# Fitting a nanobody to the helices and strand of a BolA protein

A binder at this site has to satisfy two kinds of chemistry. Helices present hydrophobic and aromatic side chains mixed with charged ones, while a neighboring strand offers backbone groups that need well-aligned hydrogen-bond partners. The target was a BolA family transcriptional regulator from a Legionellales bacterium, and the binder was a nanobody.

Target sequence: MIDPRITALKDKLNSAFKPSFLDIIDDSHLHVGHAGAEDNKLHITIRIKAKALDNLKRIQQHKMIYSSMSKEIESHFHAISITIL

Starting nanobody: DVQLVESGGGLVQPGGSLRLSCAASGRTISDDAVGWFRQAPGKAREFVVAILFDVRIGDAVSLEGRFTISRDNAKNTVYLQINSLRPEDTAVYYCASGDILDLSLLYRQGSYDYWGQGTLVTVSS

Here is the predicted structure of the unmutated complex.
């Protein structure tokens, strides 16, 4: 069963970017016990390919993605890595 | 020739508030990650809070919401508002900046390229 917070984020990114590829990997098991870790927040990797991100510099790509999910970052996710395909 | 200069430290009573500033020159930090770290006497430097774009990390759970980071890009300056100060908050506070895009790296001091000299916050008992 997939964490509902990941499902909700996937739906939001699908709507915002209409990606040709989107996957969200729950990395929380790799961060247990690290300083700054929080019991009720997730560590995720987002893998995304979307036309809206094509031909942008990496900083602009990250800015667009983080801006679309800033509330979710504050509430549900402790650490996020992004791979743009 | 990049400089980060912290200011706003000083002696304060328990329960008081301070606003620390981190002014940058030689580099525009509006697209940098900017973090605040602190080092209490005899302890290792520890992460407090960071900001990247409009995203804030190092939030209320570990520090009970007493530390708030903000950014003024027109002044090329980042602030740390510290409320409800306690004696255990006594430390030298450092700001750091770097070209970091991965949020998972923001709490790691080794990720940051530029550091200020620090500003001392002393909370009397």
């Amino acid at each position: 069963m997939i964490d509902p917070r990941i499902t909700a984020l996937k739906d939001k990114l699908n709507s915002a970017f209409k990606p040709s590829f989107l996957d969200i990997i729950d990395d929380s098991h790799l961060h247990v016990g690290h300083a700054g870790a929080e019991d009720n927040k997730l560590h995720i990797t987002i893998r995304i390919k979307a036309k809206a991100l094509d031909n942008l510099k990496r900083i602009q790509q990250h800015k667009m993605i983080y801006s679309s999910m800033s509330k979710e970052i504050e509430s549900h996710f402790h650490a996020i890595s992004i791979t743009i395909l | 020739d990049v400089q980060l200069v912290e200011s706003g430290g000083g002696l304060v009573q328990p329960g008081g508030s301070l606003r620390l500033s981190c002014a940058a020159s030689g580099r525009t930090i509006s697209d940098d990650a900017v973090g605040w770290f602190r080092q209490a006497p005899g302890k290792a430097r520890e992460f407090v809070v960071a900001i990247l774009f409009d995203v804030r990390i190092g939030d209320a759970v570990s520090l009970e919401g007493r530390f708030t980071i903000s950014r003024d890009n027109a002044k090329n300056t980042v602030y740390l508002q510290i409320n409800s100060l306690r004696p255990e908050d006594t430390a030298v506070y450092y700001c750091a900046s770097g070209d970091i895009l991965d949020l998972s790296l923001l709490y790691r001091q080794g990720s940051y390229d530029y550091w200020g000299q620090g500003t001392l916050v002393t909370v009397s008992s």

Nothing here was measured: the structures were predicted, and each effect on binding was a computational judgment of the modelled interface. Residues are numbered sequentially along each chain, without an antibody numbering scheme. All mutations were in the binder, and the starting design served as the first lead.

## CDR3 across helix and strand

The first candidate was D54T/L101Y/S104D. In the binder, Asp54 grazed the target's Ser67 and Ser70, Leu101 rested against target Arg58, Ile59 and His62, and Ser104 lay on target Ala79. It ranked worse than the start. No reliable pose emerged, so contacts could not explain why.

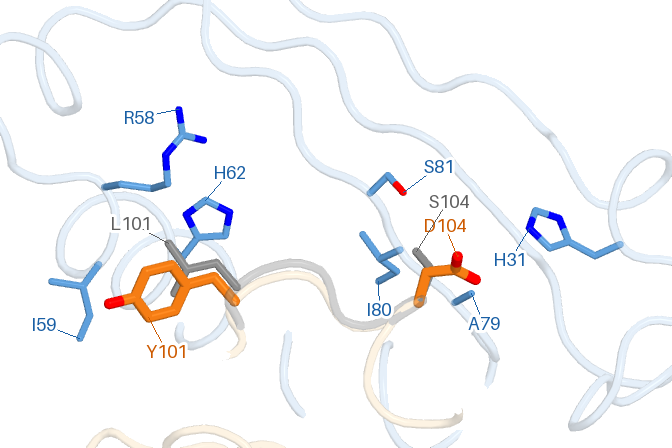
L101Y/S104D near target Arg58, Ile59, His62 and Ala79, with old side chains gray, new ones orange and target residues blue. These views use one predicted model apiece and draw its polar contacts as dashes; the text counts only contacts that most of the models share.

Next came D102Q/S104D, replacing an aspartate that hydrogen-bonded to target Ser81 and the serine on target Ala79. The pair was predicted to stabilize the complex and became the current lead. The binder's Gln102 hydrogen-bonded to target His62 and the Ile82 backbone, while its Asp104 paired backbone to backbone with target Ile80. A closer fit along the strand may have helped, though neither mutation was tested alone.

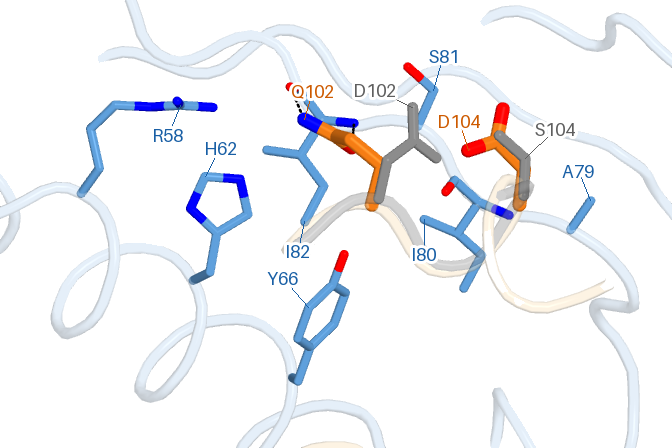
D102Q/S104D beside target His62 and the Ala79 to Ile82 stretch.

## CDR2 and position 101 on the helical face

D54T/L101Y changed the aspartate skimming target Ser67 and the leucine on target Arg58, Ile59 and His62. This candidate ranked far worse than the current lead. The binder's Tyr101 kept target Ile59 and His62 but not Arg58, its Thr54 only brushed target Glu74, and its Gln102 lost the bond to His62. The larger ring may have fitted poorly in this version of the loop.

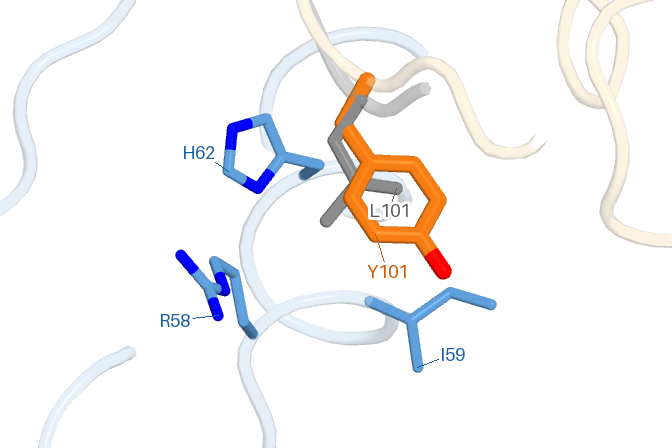
L101Y against target Arg58, Ile59 and His62.

D54T/I57Q/L101Y made the same two changes and also replaced Ile57, which lightly touched target Ile73. It was predicted to be severely damaging. The binder's Thr54 bonded to target Ser70 and its Gln57 to the target Phe77 backbone, while Tyr101 retained the leucine's partners. However, binder Leu103 came off target Ile73, and the new polar contacts perhaps could not repay that lost hydrophobic packing.

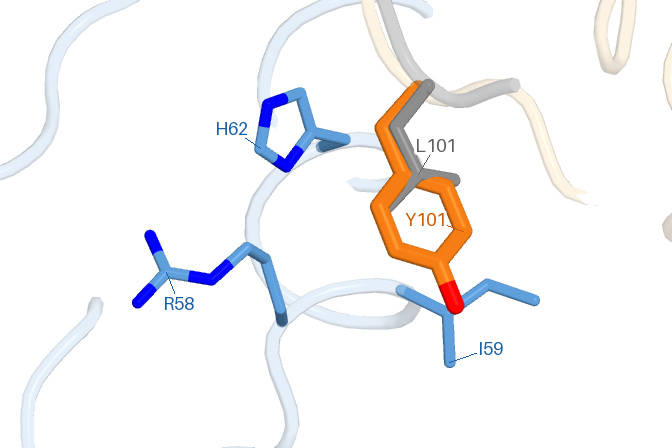
L101Y with target Arg58, Ile59 and His62.

In I57Q/D99V/L101Y, the isoleucine near target Ile73 and the leucine on the Arg58, Ile59 and His62 patch changed along with Asp99, which had no lasting target contact. The combination ranked better and took over as the current lead. Binder Val99 just reached target Ile59, Gln57 made only glancing contacts, and Tyr101 held the same patch. The binder's Asp31 and Asp54 gained bonds to target Gln60 and Ser67, respectively, although Gln102 lost its bonds and its contact with target Ser81.

Removing a charge beside hydrophobic Ile59 may have helped. This candidate also differed from the previous one in keeping Asp54, so the valine could not take sole credit.

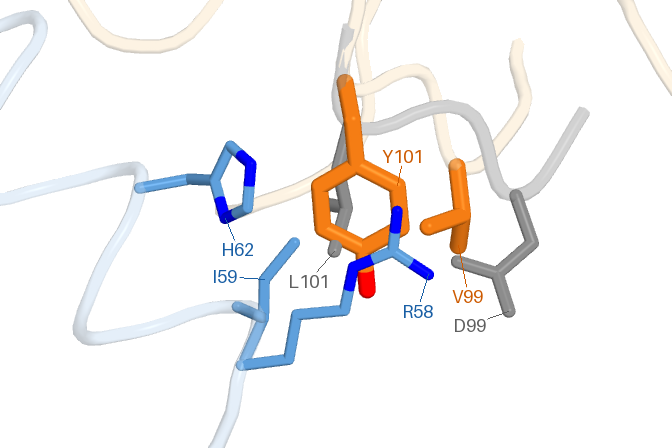
L101Y/D99V near target Arg58, Ile59 and His62.

## Where the helices meet the strand

Q57R/L103Q replaced a glutamine skirting target Ile73, Glu74 and Phe77, and a leucine nestled among target Tyr66, Ile73, His78, Ala79 and Ile80. The predicted result was a strongly destabilized complex. Binder Arg57 bonded to the target backbone at Ile73, Phe77 and His78, but Gln103 touched only Tyr66 and lost the leucine's backbone bonds, including the pairing with Ile80. A polar amide probably suited this largely hydrophobic hollow poorly.

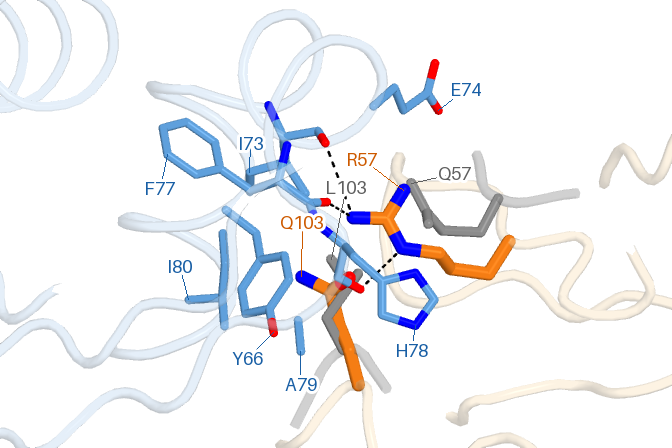
L103Q/Q57R among target Tyr66, Ile73, Phe77, His78 and Ile80.

D54T/D104Q exchanged two aspartates, one hydrogen-bonded to target Ser67 and the other resting on target Ala79. It was predicted to be advantageous and became the current lead. The binder's Thr54 bonded to target Ser70, Gln104 added a bond to the target Ile80 backbone, and Gln102 returned to target Ser81. Neutral polar groups may have supplied these bonds at a lower cost in shedding water. D54T had also appeared in three poorer candidates, so any benefit from it seemed to depend on context.

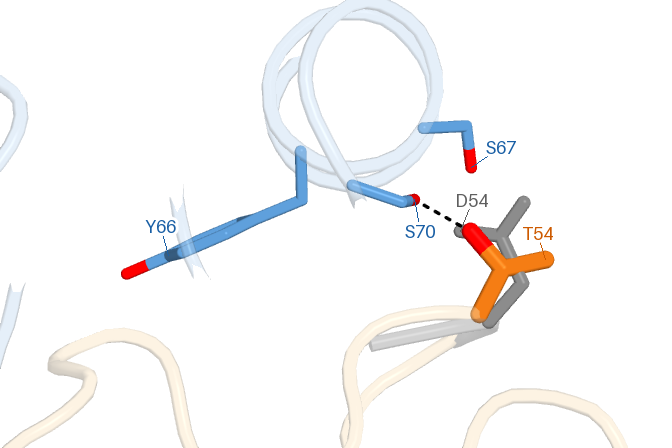
D54T beside target Tyr66, Ser67 and Ser70.

With D59Q/V99I/L103V, the changes fell on an aspartate without a steady partner, the valine grazing target Ile59, and the leucine between target Tyr66, Ile73 and the strand. The candidate ranked worse. Binder Gln59 remained unengaged and Ile99 packed more fully on target Ile59. Binder Val103 kept target Tyr66 and Ile80 but lost Ile73, His78 and Ala79, suggesting that valine was too short to fill the space.

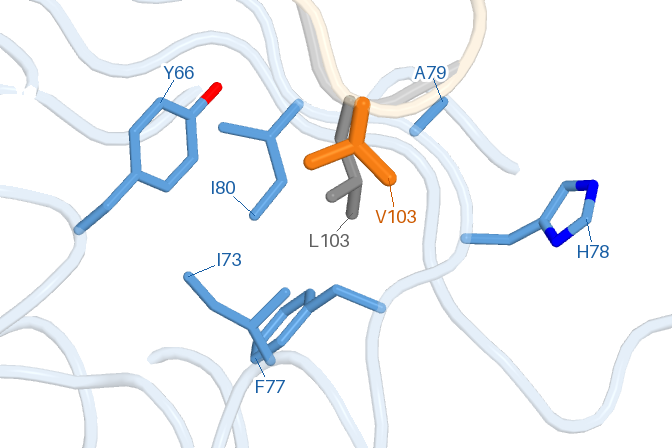
L103V amid target Tyr66, Ile73, His78, Ala79 and Ile80.

Y101L/Q104S restored two starting residues, removing the tyrosine on target Arg58, Ile59 and His62 and the glutamine bonded to the target Ile80 backbone. It ranked far below the current lead. Binder Leu101 touched the same partners, but Ser104 lacked the Ile80 bond. The binder's Asp31 also lost its bond to target Gln60, and its Leu103 left target His78. These losses, or the smaller surface of leucine, may have outweighed a regained bond from binder Gln102 to the target Ile82 backbone.

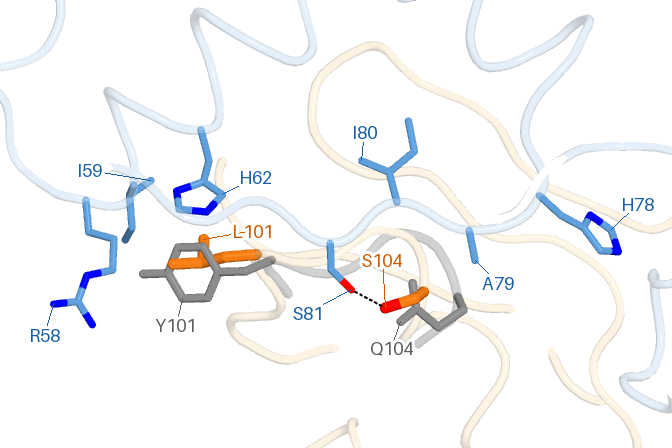
Y101L/Q104S near target Arg58, Ile59, His62, Ala79 and Ile80.

## The surface around target Tyr66

V55I/R108E enlarged a valine lying on target Tyr66, Ser70 and Ile73, and reversed the charge of an arginine with no persistent target contact. The pair was predicted to destabilize the complex. Binder Ile55 kept the valine's partners and Glu108 found none, while binder Leu103 lost its packing on target Tyr66. The extra bulk at position 55 may have crowded this shared surface.

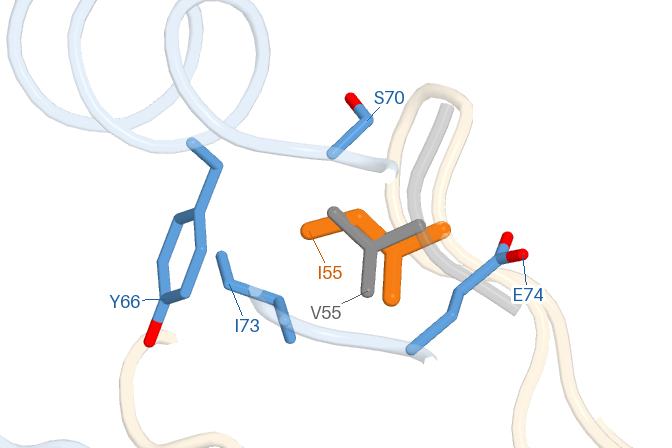
V55I against target Tyr66, Ser70 and Ile73.

F53V/Q57T/Q102A shortened the phenylalanine covering target Ile59, His62, Lys63 and Tyr66, a glutamine loosely adjoining target Ile73 and its neighbors, and the glutamine on target Ser81. The prediction was that this would be highly damaging. The binder found no dependable pose. Losing the broad aromatic ring was a plausible cause, but the three mutations could not be separated.

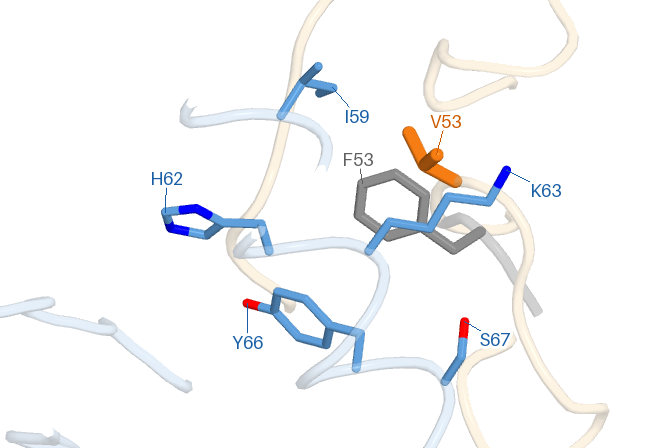
F53V near target Ile59, His62, Lys63 and Tyr66, with the variant laid onto the earlier design's pose.

F53Y/T54L added a hydroxyl to that same ring and replaced the threonine bonded to target Ser70. This one ranked worse than the current lead. Binder Tyr53 preserved the phenylalanine's contacts, whereas Leu54 only skimmed target Ser67, Ser70 and Glu74. A leucine side chain cannot hydrogen-bond, which offered the simplest explanation, though the added hydroxyl might also have carried a cost.

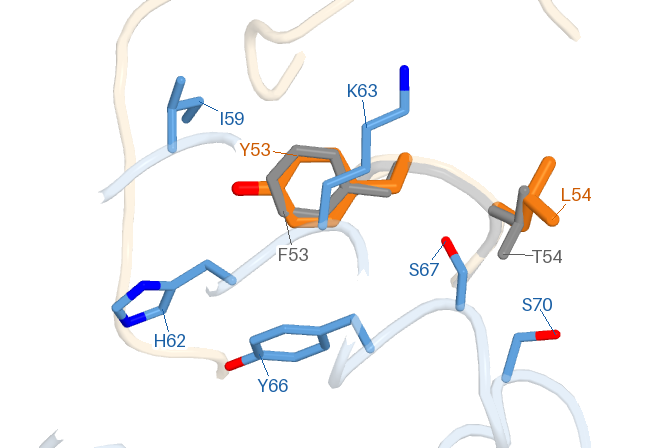
F53Y/T54L along target Ile59, His62, Lys63, Tyr66, Ser67 and Ser70.

L52R/Q104R put arginines in place of the leucine on target Tyr66 and the glutamine at target Ala79 and Ile80. It was predicted to destabilize the complex greatly. In a shifted pose, binder Arg52 formed a salt bridge with target Glu74 and Arg104 bonded to the target His78 backbone. Meanwhile, binder Phe53 left target Ile59 and His62, and Thr54 lost its bond to target Ser70. The long charged side chains apparently found partners at the expense of the existing fit.

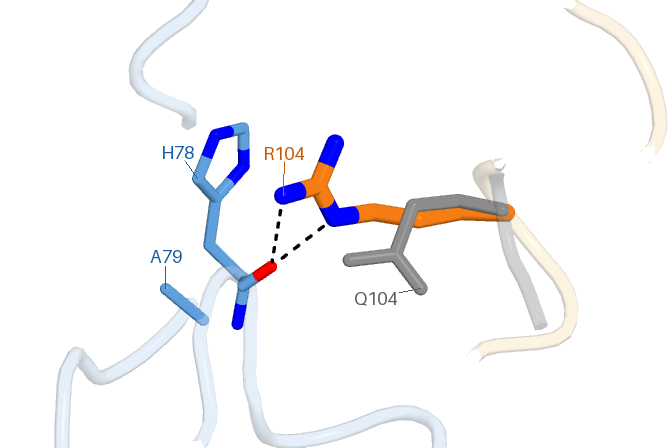
Q104R by target His78 and Ala79, with the old binder laid onto the new pose.

F53Q/V55S made two hydrophobic residues polar: the phenylalanine spanning target Ile59 to Tyr66, and the valine on target Tyr66, Ser70 and Ile73. The candidate ranked much worse. No credible pose was found, perhaps because CDR2 had lost much of the nonpolar surface it laid against the target.

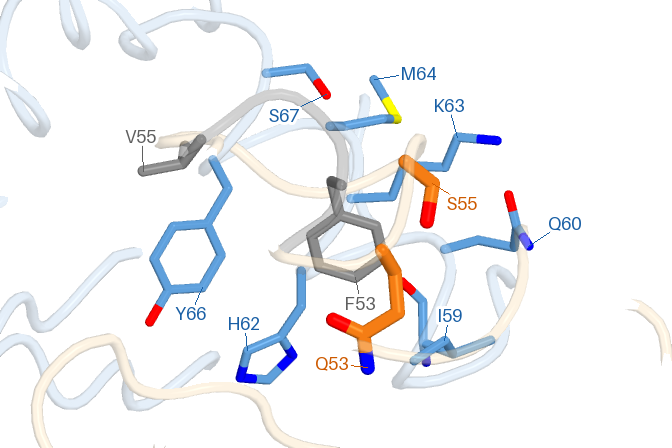
F53Q/V55S near target Ile59, His62, Lys63 and Tyr66, with the variant laid onto the earlier design's pose.

## The helical face and its charged rim

F53Q/R56Y/Y107K replaced the same phenylalanine, an arginine salt-bridged to target Glu74, and a tyrosine resting on target His78. Together they were predicted to be very damaging. Again the binder had no reliable placement. Each mutation removed a side chain with an established partner, so the penalty could have come from any of them.

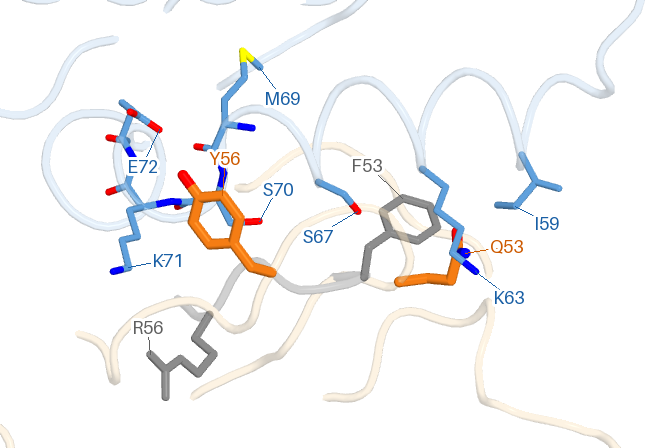
F53Q/R56Y near target Ile59, Lys63, Ser67 and Ser70, with the variant laid onto the earlier design's pose.

V55I/Y101L combined changes to the valine on target Tyr66, Ser70 and Ile73 and the tyrosine on target Arg58, Ile59 and His62. It ranked far worse. Both replacements kept their predecessors' partners, but binder Leu103 again lost its packing on target Tyr66, as in the other V55I candidate. Both Y101L candidates fell steeply, suggesting that this lead favored the ring, although the contacts did not show why.

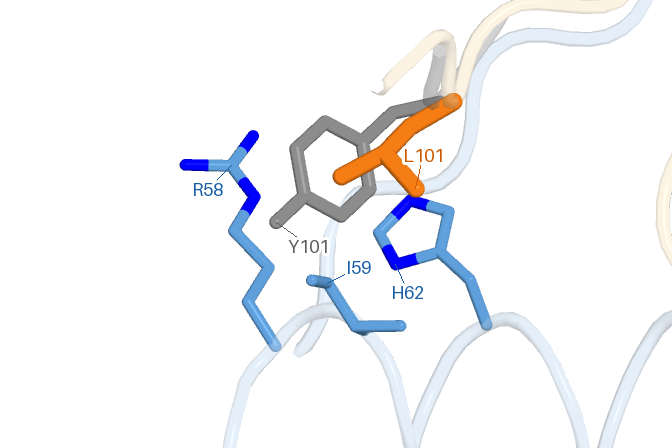
Y101L beside target Arg58, Ile59 and His62.

D31T/F53Y/R56K altered the aspartate bound to target Gln60 and Lys63, the phenylalanine on the helical face, and the arginine paired with target Glu74. A large destabilization was predicted. The pose shifted, leaving binder Thr31 and Tyr53 without steady contacts and Lys56 merely brushing target Asp27 and Thr45. Tyr53 had stayed in place in an earlier candidate, so the lost salt bridges were the likelier cause.

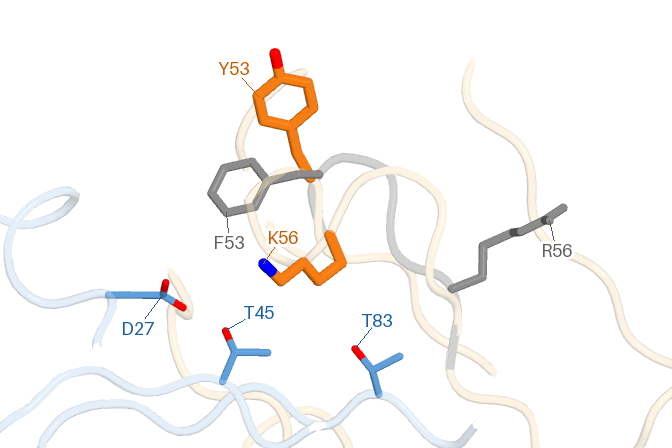
F53Y/R56K with target Asp27, Thr45 and Thr83, the old binder laid onto the new pose.

## What this target wants from a binder

The best design overall was the lead established by D54T/D104Q, carrying D54T/I57Q/D99V/L101Y/D102Q/S104Q relative to the start. It ranked far better than the starting nanobody, and its interface was predicted with confidence.

Final nanobody: DVQLVESGGGLVQPGGSLRLSCAASGRTISDDAVGWFRQAPGKAREFVVAILFTVRQGDAVSLEGRFTISRDNAKNTVYLQINSLRPEDTAVYYCASGVIYQLQLLYRQGSYDYWGQGTLVTVSS

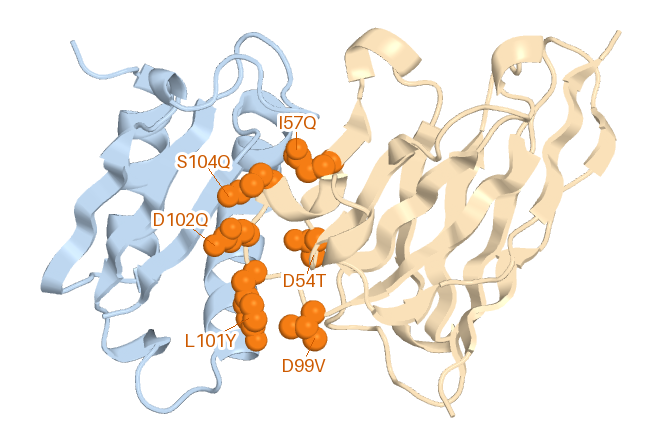
The final complex, with the target pale blue, the binder pale orange and side chains that differ from the start as orange spheres.

The predictions favored a hydrophobic center. The binder's Phe53 covered target Ile59, His62, Lys63 and Tyr66, with Leu52 and Val55 also on Tyr66. Binder Leu103 bridged target Tyr66, Ile73 and the strand, pairing its backbone with Ile80. On either side, binder Tyr101 lay on target Arg58, Ile59 and His62, and Tyr107 on target His78.

Around that center, they favored neutral polar side chains: binder Thr54 at target Ser70, and Gln102 and Gln104 along the strand. Charges fitted at the rim, with binder Asp31 facing target Lys63 and Arg56 facing target Glu74. Because mutations came in groups, these preferences were inferences, and Thr54 and Tyr101 appeared to depend on the rest of the design.

The predictions argued against smaller or more polar residues at binder positions 53 and 103, extra bulk at 55, arginines at 52 and 104 together, and giving up the rim's salt bridges. New hydrogen bonds did not make up for lost hydrophobic packing at the center.